Designing a minibinder against arginine decarboxylase

A tyrosine on an exposed strand is the landmark of this site on arginine decarboxylase from Candidatus Methanollivieraceae. Beside the strands runs a helix bearing a leucine and two arginines. The starting binder has 67 residues in three helices.

Target sequence: MYKLMIPKKFFVTSGKAINAISELNAFDEALLNARIGDQNLVPVSSILPVSIEKIDHVEIPMGAITHCILSQMKGVGEKTISAGLSYTFNEEGGGYVAEVHGYTNKEDAKDLLDRRIEEMARRRDKKVKEIFYVVEELHIPLNHYGACVAAIIFI

Starting binder: QDREEKFRLILQAMDLIDELHRAFGLDENPAYQALVDRFVAAKNNPDVTVEELREIVEELEAMLAAQ

In silico complex, binder last:
């Protein structure tokens, strides 16, 4: 029998960090600041299930296999980076998630997220009524590494 | 029209930079870092031209192809 996993709840979270030693240390710290640093994250694509409920952040046990939609950006200074997600719900249930990351500020990241999520909806003959965001922006100082993460965590 | 094409080129450049990050470390190649800096400056310039963005994308594509 083939078992399908359909998440019923999600929360959103984000984090960022600056680190003088390495991009990996910055990224690890960004995950810890988002309170998802001690889990085994399994990124999935970009679809919200029908009847999914948004909840407040819940603590996830260390090492738990944790399905998520993840945006991440690692960079080097002196530059600004962002990582972000946008999401929307169909009137019929379910929804879509768009992702962006790069050397960009939050305002431009949101504009890109709007365009991407509107195209996803258009391809499916859906109208976008309201768009929600989780976006991190970070200015990285000279001679430092930085990381931003933004995530939708499925429960 | 030009706004739409600039937007498309910016998105394309961002994707290419992400791919090049896997080929180079963030600080391992001065030419890569200079091109990232040039892209950031162009993106932040309200008077940037479509031609300038195309040139940046072409240089990013050439750098990726040389890997």
């Amino acid at each position: 029998m083939y078992k399908l996993m359909i998440p019923k709840k999600f929360f959103v979270t984000s984090g960022k960090a600056i680190n003088a030693i390495s991009e990996l240390n910055a990224f690890d710290e960004a995950l810890l600041n988002a309170r998802i640093g001690d889990q085994n994250l399994v990124p999935v694509s970009s679809i919200l299930p029908v009847s999914i409920e948004k909840i407040d952040h819940v603590e996830i046990p260390m090492g738990a296999i944790t399905h998520c939609i993840l945006s991440q950006m690692k960079g080097v200074g002196e530059k600004t980076i962002s990582a972000g997600l946008s999401y929307t719900f169909n009137e019929e249930g379910g929804g879509y998630v768009a992702e962006v990351h790069g050397y960009t500020n939050k305002e431009d990241a949101k504009d890109l997220l709007d365009r991407r999520i509107e195209e996803m909806a258009r391809r499916r003959d859906k109208k976008v009524k309201e768009i929600f965001y989780v976006v991190e922006e970070l200015h990285i100082p000279l001679n430092h590494y930085g990381a931003c993460v933004a995530a939708i965590i499925f429960i | 029209q030009d706004r739409e094409e600039k937007f498309r080129l910016i998105l394309q450049a961002m994707d290419l930079i992400d791919e090049l990050h896997r080929a180079f470390g963030l600080d391992e190649n001065p030419a890569y870092q200079a091109l990232v800096d040039r892209f950031v400056a162009a993106k932040n310039n309200p008077d940037v031209t479509v031609e300038e963005l195309r040139e940046i994308v072409e240089e990013l594509e050439a750098m990726l192809a040389a890997q």

Every structure and outcome here is computed, so all statements about binding are predictions rather than measurements. Each candidate is built on the best design so far and compared with it, and swaps always refer to the binder.

1. F7N/L26K/K43L. Binder F7 rests on target L112 and R115, and loop residue L26 sits against target E23, G75, V76 and Y145. K43, on helix 2, hydrogen-bonds to target T104 and pairs with D108. The combination is predicted to be strongly deleterious, and no reliable pose emerges. Removing two hydrophobic contacts and a salt bridge at once probably costs too much.

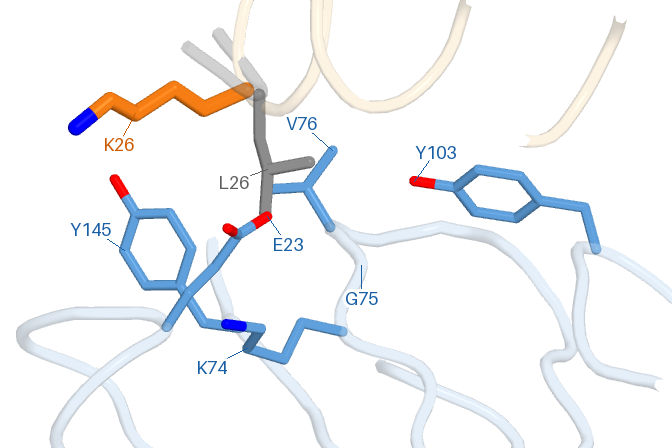
L26K near target E23, V76 and Y145, with the old side chain gray, the new one orange and target residues blue. Each close-up shows one of several predicted models, with close polar atoms joined by dashes; some don't hold up in repeat predictions, and the text doesn't count them.

2. L11G/E55A. L11, on helix 1, leans on target R116, while E55, on helix 3, makes no lasting contact. This pair is predicted to be neutral and is not kept. Neither new residue holds onto the target, but binder H21 gains target K74, and binder E28 replaces D27 as the hydrogen-bond partner of target Y145. The L11 contact seems dispensable here.

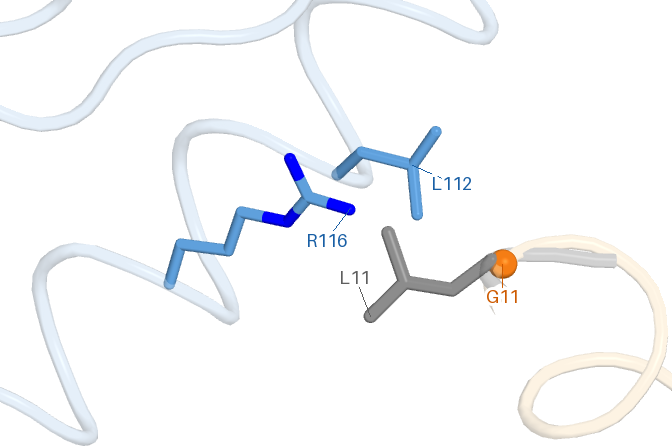
L11G with target L112 and R116.

3. E4K/L26R/D27K. E4 forms a salt bridge with target R115, L26 occupies the patch around target V76, and D27 hydrogen-bonds to target Y145. A strongly deleterious effect is predicted, with no dependable placement of the binder. Three new positive charges may be unwelcome near target R115 and K74.

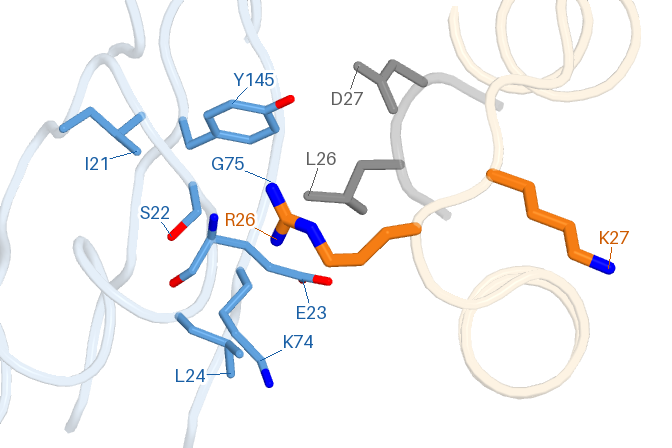
L26R/D27K laid onto the earlier pose, with target E23, K74 and Y145.

4. E4A/M14Y. E4 pairs with target R115, and M14, midway along helix 1, lies against target T104 and L112. Together the swaps are predicted to be strongly deleterious. The pose is uncertain, but the lost salt bridge or a poorly accommodated tyrosine hydroxyl could be responsible.

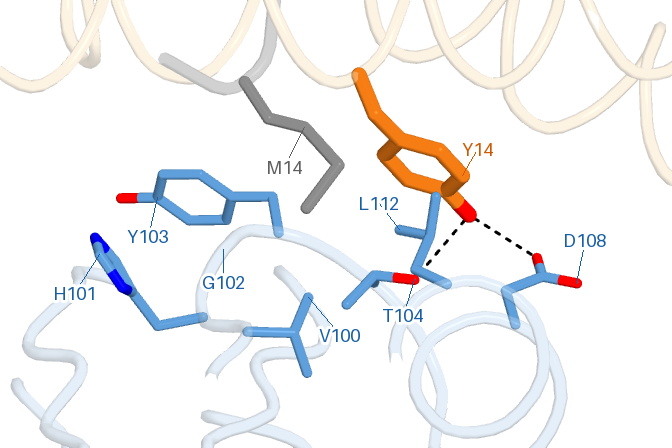
M14Y with target G102, T104 and L112.

5. L11S/V36M. L11 touches target R116, and V36, on helix 2, contacts target K79 and the landmark tyrosine, Y103. This candidate is predicted to be strongly deleterious and yields no trustworthy complex. Since glycine was tolerated at 11, suspicion falls on the longer methionine, though it is not tested alone.

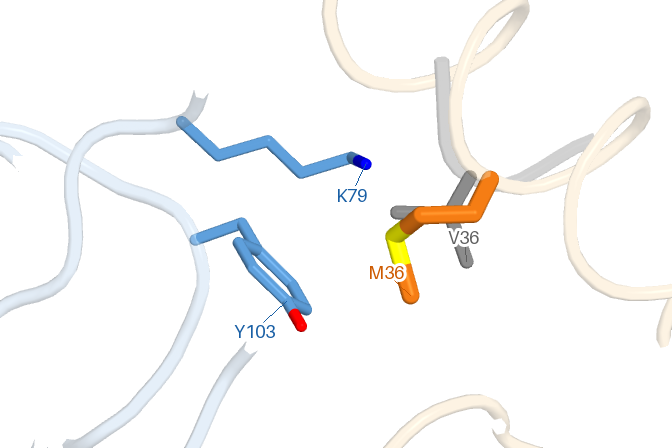
V36M with target K79 and Y103.

6. D18G/L26F. D18 lies against target H101 and hydrogen-bonds to it, while L26 covers target G75 and V76. The prediction is strongly deleterious, without a credible pose. Glycine gives up the hydrogen bond and may loosen helix 1, and phenylalanine may be too bulky for the loop's niche.

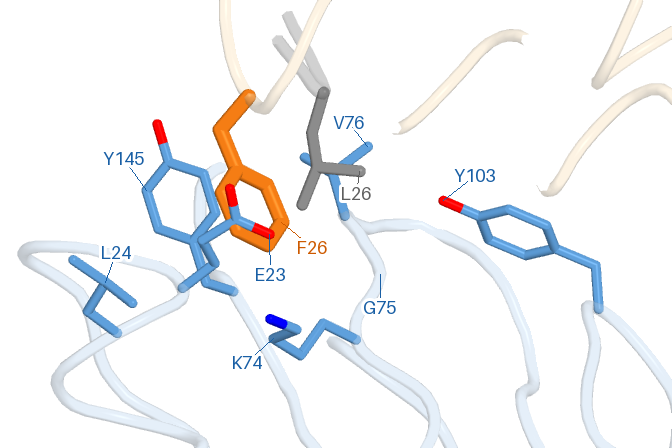
L26F laid onto the earlier pose, with target E23, V76 and Y145.

7. F7H/V36L/V40I. F7 covers target L112 and R115. V36 and V40 both meet target Y103, and V36 also reaches K79. The set is predicted to be strongly deleterious. The binder shifts, with H7 hydrogen-bonding to target D111 and both L36 and I40 still on Y103. Other contacts form, but binder E4, I17 and D18 lose their salt bridge or packing on target R115, Y103 and H101, respectively. Larger side chains on helix 2 may push helix 1 out of place.

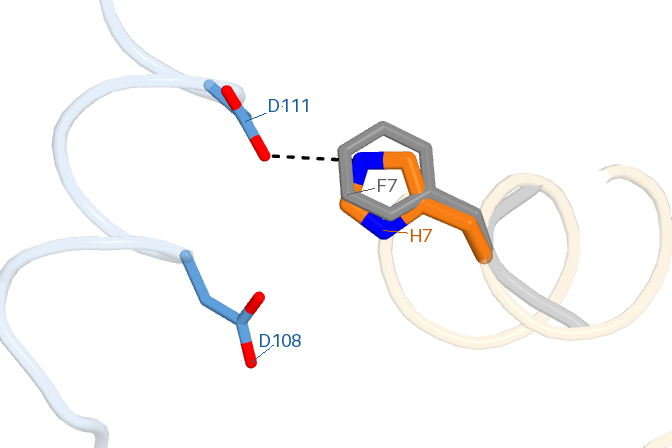
F7H with target D108 and D111, the old binder laid onto the new pose.

8. E4K/D18F/L26T. The original residues engage target R115, H101 and the V76 patch, respectively. Replacing them is predicted to be strongly deleterious, and the binder finds no clear position. A reversed charge, a lost hydrogen bond and a smaller, more polar loop residue could each contribute.

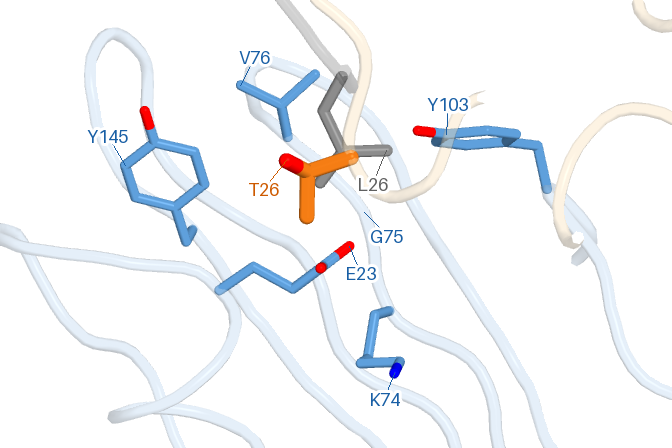
L26T with target E23, V76 and Y145.

9. M14F/F24L. M14 contacts target T104 and L112, whereas F24 has no regular partner on the target. The pair is predicted to be beneficial and becomes the best design so far. F14 keeps both contacts and adds target G102, binder H21 gains target K74, and L24 stays off the interface. Glycine leaves the strand's backbone exposed, so a flat ring without tyrosine's hydroxyl plausibly fits well, although F24L may also contribute.

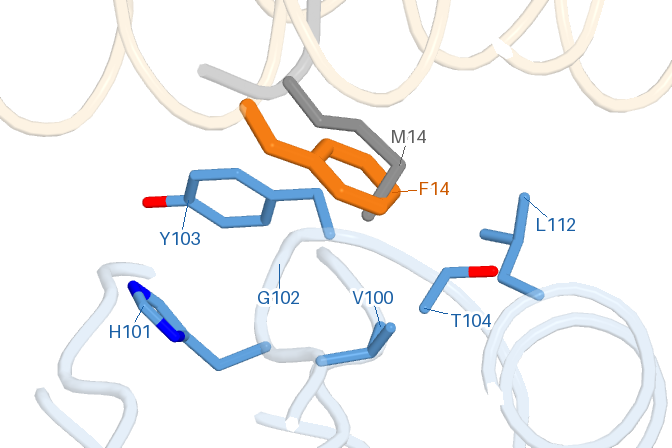
M14F with target G102, T104 and L112.

10. E4Y/I10F/K43M. In the updated design, E4 only grazes target R115 and I10 brushes target L112, while K43 binds target T104 and D108. These swaps are predicted to be strongly deleterious, leaving the pose unresolved. Methionine cannot replace lysine's polar bonds, and the added rings may crowd helix 1.

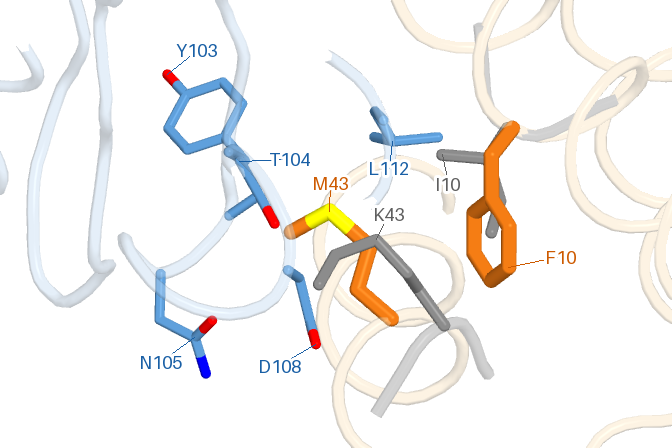
I10F/K43M laid onto the earlier pose, with target T104, D108 and L112.

11. L11D/D18L/Q33F. L11 now touches target L112 and R116, D18 hydrogen-bonds to target H101, and Q33 to target K79. Again the predicted effect is strongly deleterious, with no convincing complex. Two hydrogen bonds are given up, and a charge beside target L112 may add to the cost.

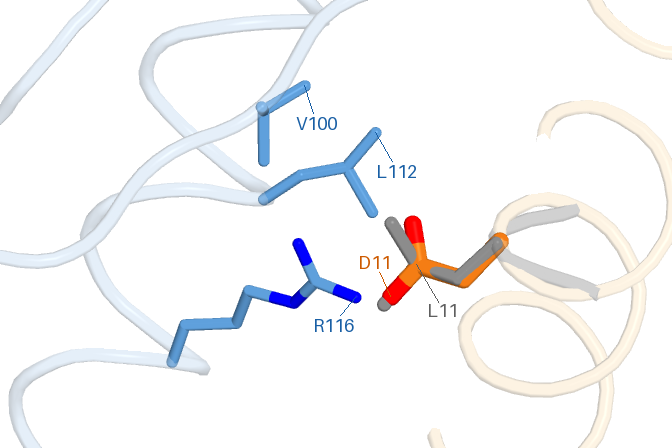
L11D laid onto the earlier pose, with target V100, L112 and R116.

12. E4R/R8K/L26I. E4 and R8 make only glancing contact with target R115, and L26 rests on target E23 and Y145. This combination is predicted to be deleterious. R4 pairs with target E119 but sits near R122, K8 makes no lasting contact, and I26 adds target G75 and V76. Binder R3 approaches target R115, and L11 loses target L112. Repulsion among the arginines likely outweighs any gain in the loop.

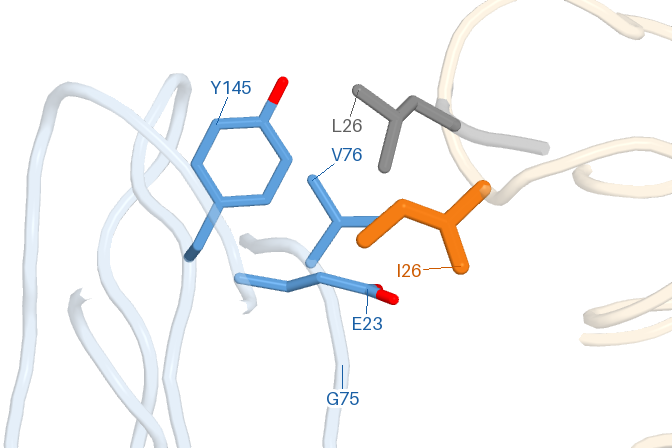
L26I with target E23, G75, V76 and Y145.

13. L11W/F14L. L11 contacts target L112 and R116, and F14 spans target G102, T104 and L112. The changes are predicted to be deleterious. W11 retains only R116 and L14 only G102, so both let go of target L112. Leucine seems unable to cover the same surface as the ring.

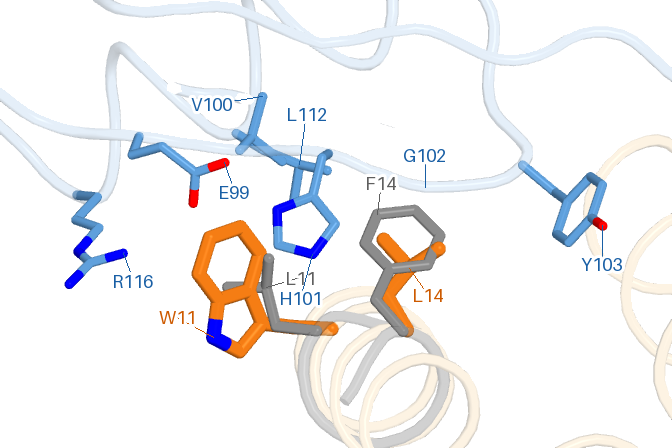
L11W/F14L with target G102, L112 and R116.

14. R8D/L53Y. R8 skims target R115, and L53, on helix 3, has no stable target contact. A beneficial effect is predicted, making this the best design so far. D8 forms a salt bridge with R115, binder F14 extends to target V100, and Y53 remains off the interface. Turning a like charge into an opposite one is the likeliest explanation, though the swaps are not separated.

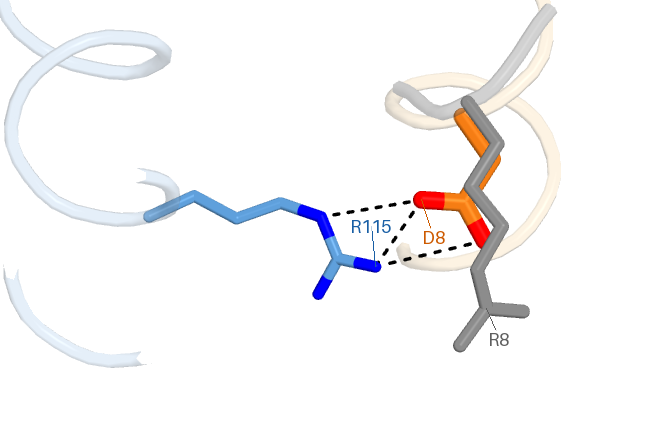
R8D with target R115.

15. F7L/L26I/M63L. F7 lies on target L112 and R115, L26 contacts target E23, G75, V76 and Y145, and M63 has no steady partner. The trio is predicted to be beneficial and is carried forward. L7 and I26 keep the same partners, L63 gains none, and binder V40 picks up target K79. These contacts do little to explain the gain, which may reflect subtler packing.

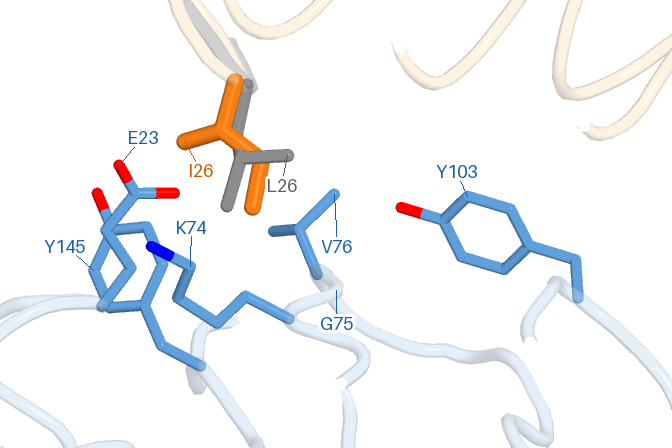
L26I with target E23, V76, Y103 and Y145.

16. F14W/I26Q. F14 now spans target V100, H101, G102, T104 and L112, while I26 holds the V76 patch. This pair is predicted to be strongly deleterious, and no pose is well supported. Tryptophan may overfill its site, and glutamine makes a hydrophobic contact polar.

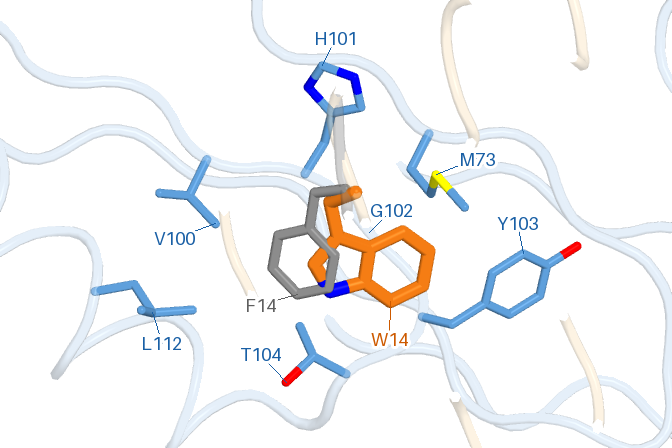
F14W laid onto the earlier pose, with target V100, G102 and L112.

Candidate 15 is the best overall, carrying F7L/R8D/M14F/F24L/L26I/L53Y/M63L. It is predicted to be far better than the start, with a confidently modelled interface.

Final binder: QDREEKLDLILQAFDLIDELHRALGIDENPAYQALVDRFVAAKNNPDVTVEEYREIVEELEALLAAQ

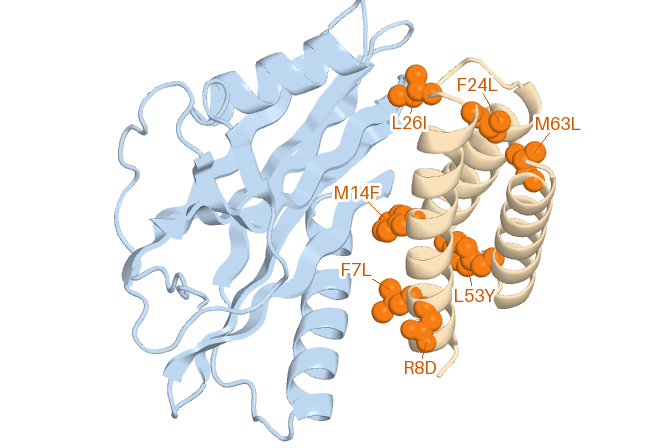
The final complex, with the target pale blue, the binder pale orange and side chains that differ from the start as orange spheres.

For this target, the predictions favor phenylalanine at binder position 14, lying across target G102 and L112, and a branched aliphatic residue at 26, against target V76 and Y145. They also favor leucine at 7, acids at 4 and 8 facing target R115, and compact valines at 36 and 40 on target Y103. The favored designs keep binder D18 on target H101, D37 on K79 and K43 on T104 and D108. Position 11 can lose its side chain, although serine, aspartate and tryptophan there all appear in poorer candidates.

The predictions argue against added positive charge near the target's arginines, rings larger than phenylalanine at 14, polar or aromatic residues at 26, and extra bulk at 36. Every candidate combines several swaps, so each of these preferences is an inference.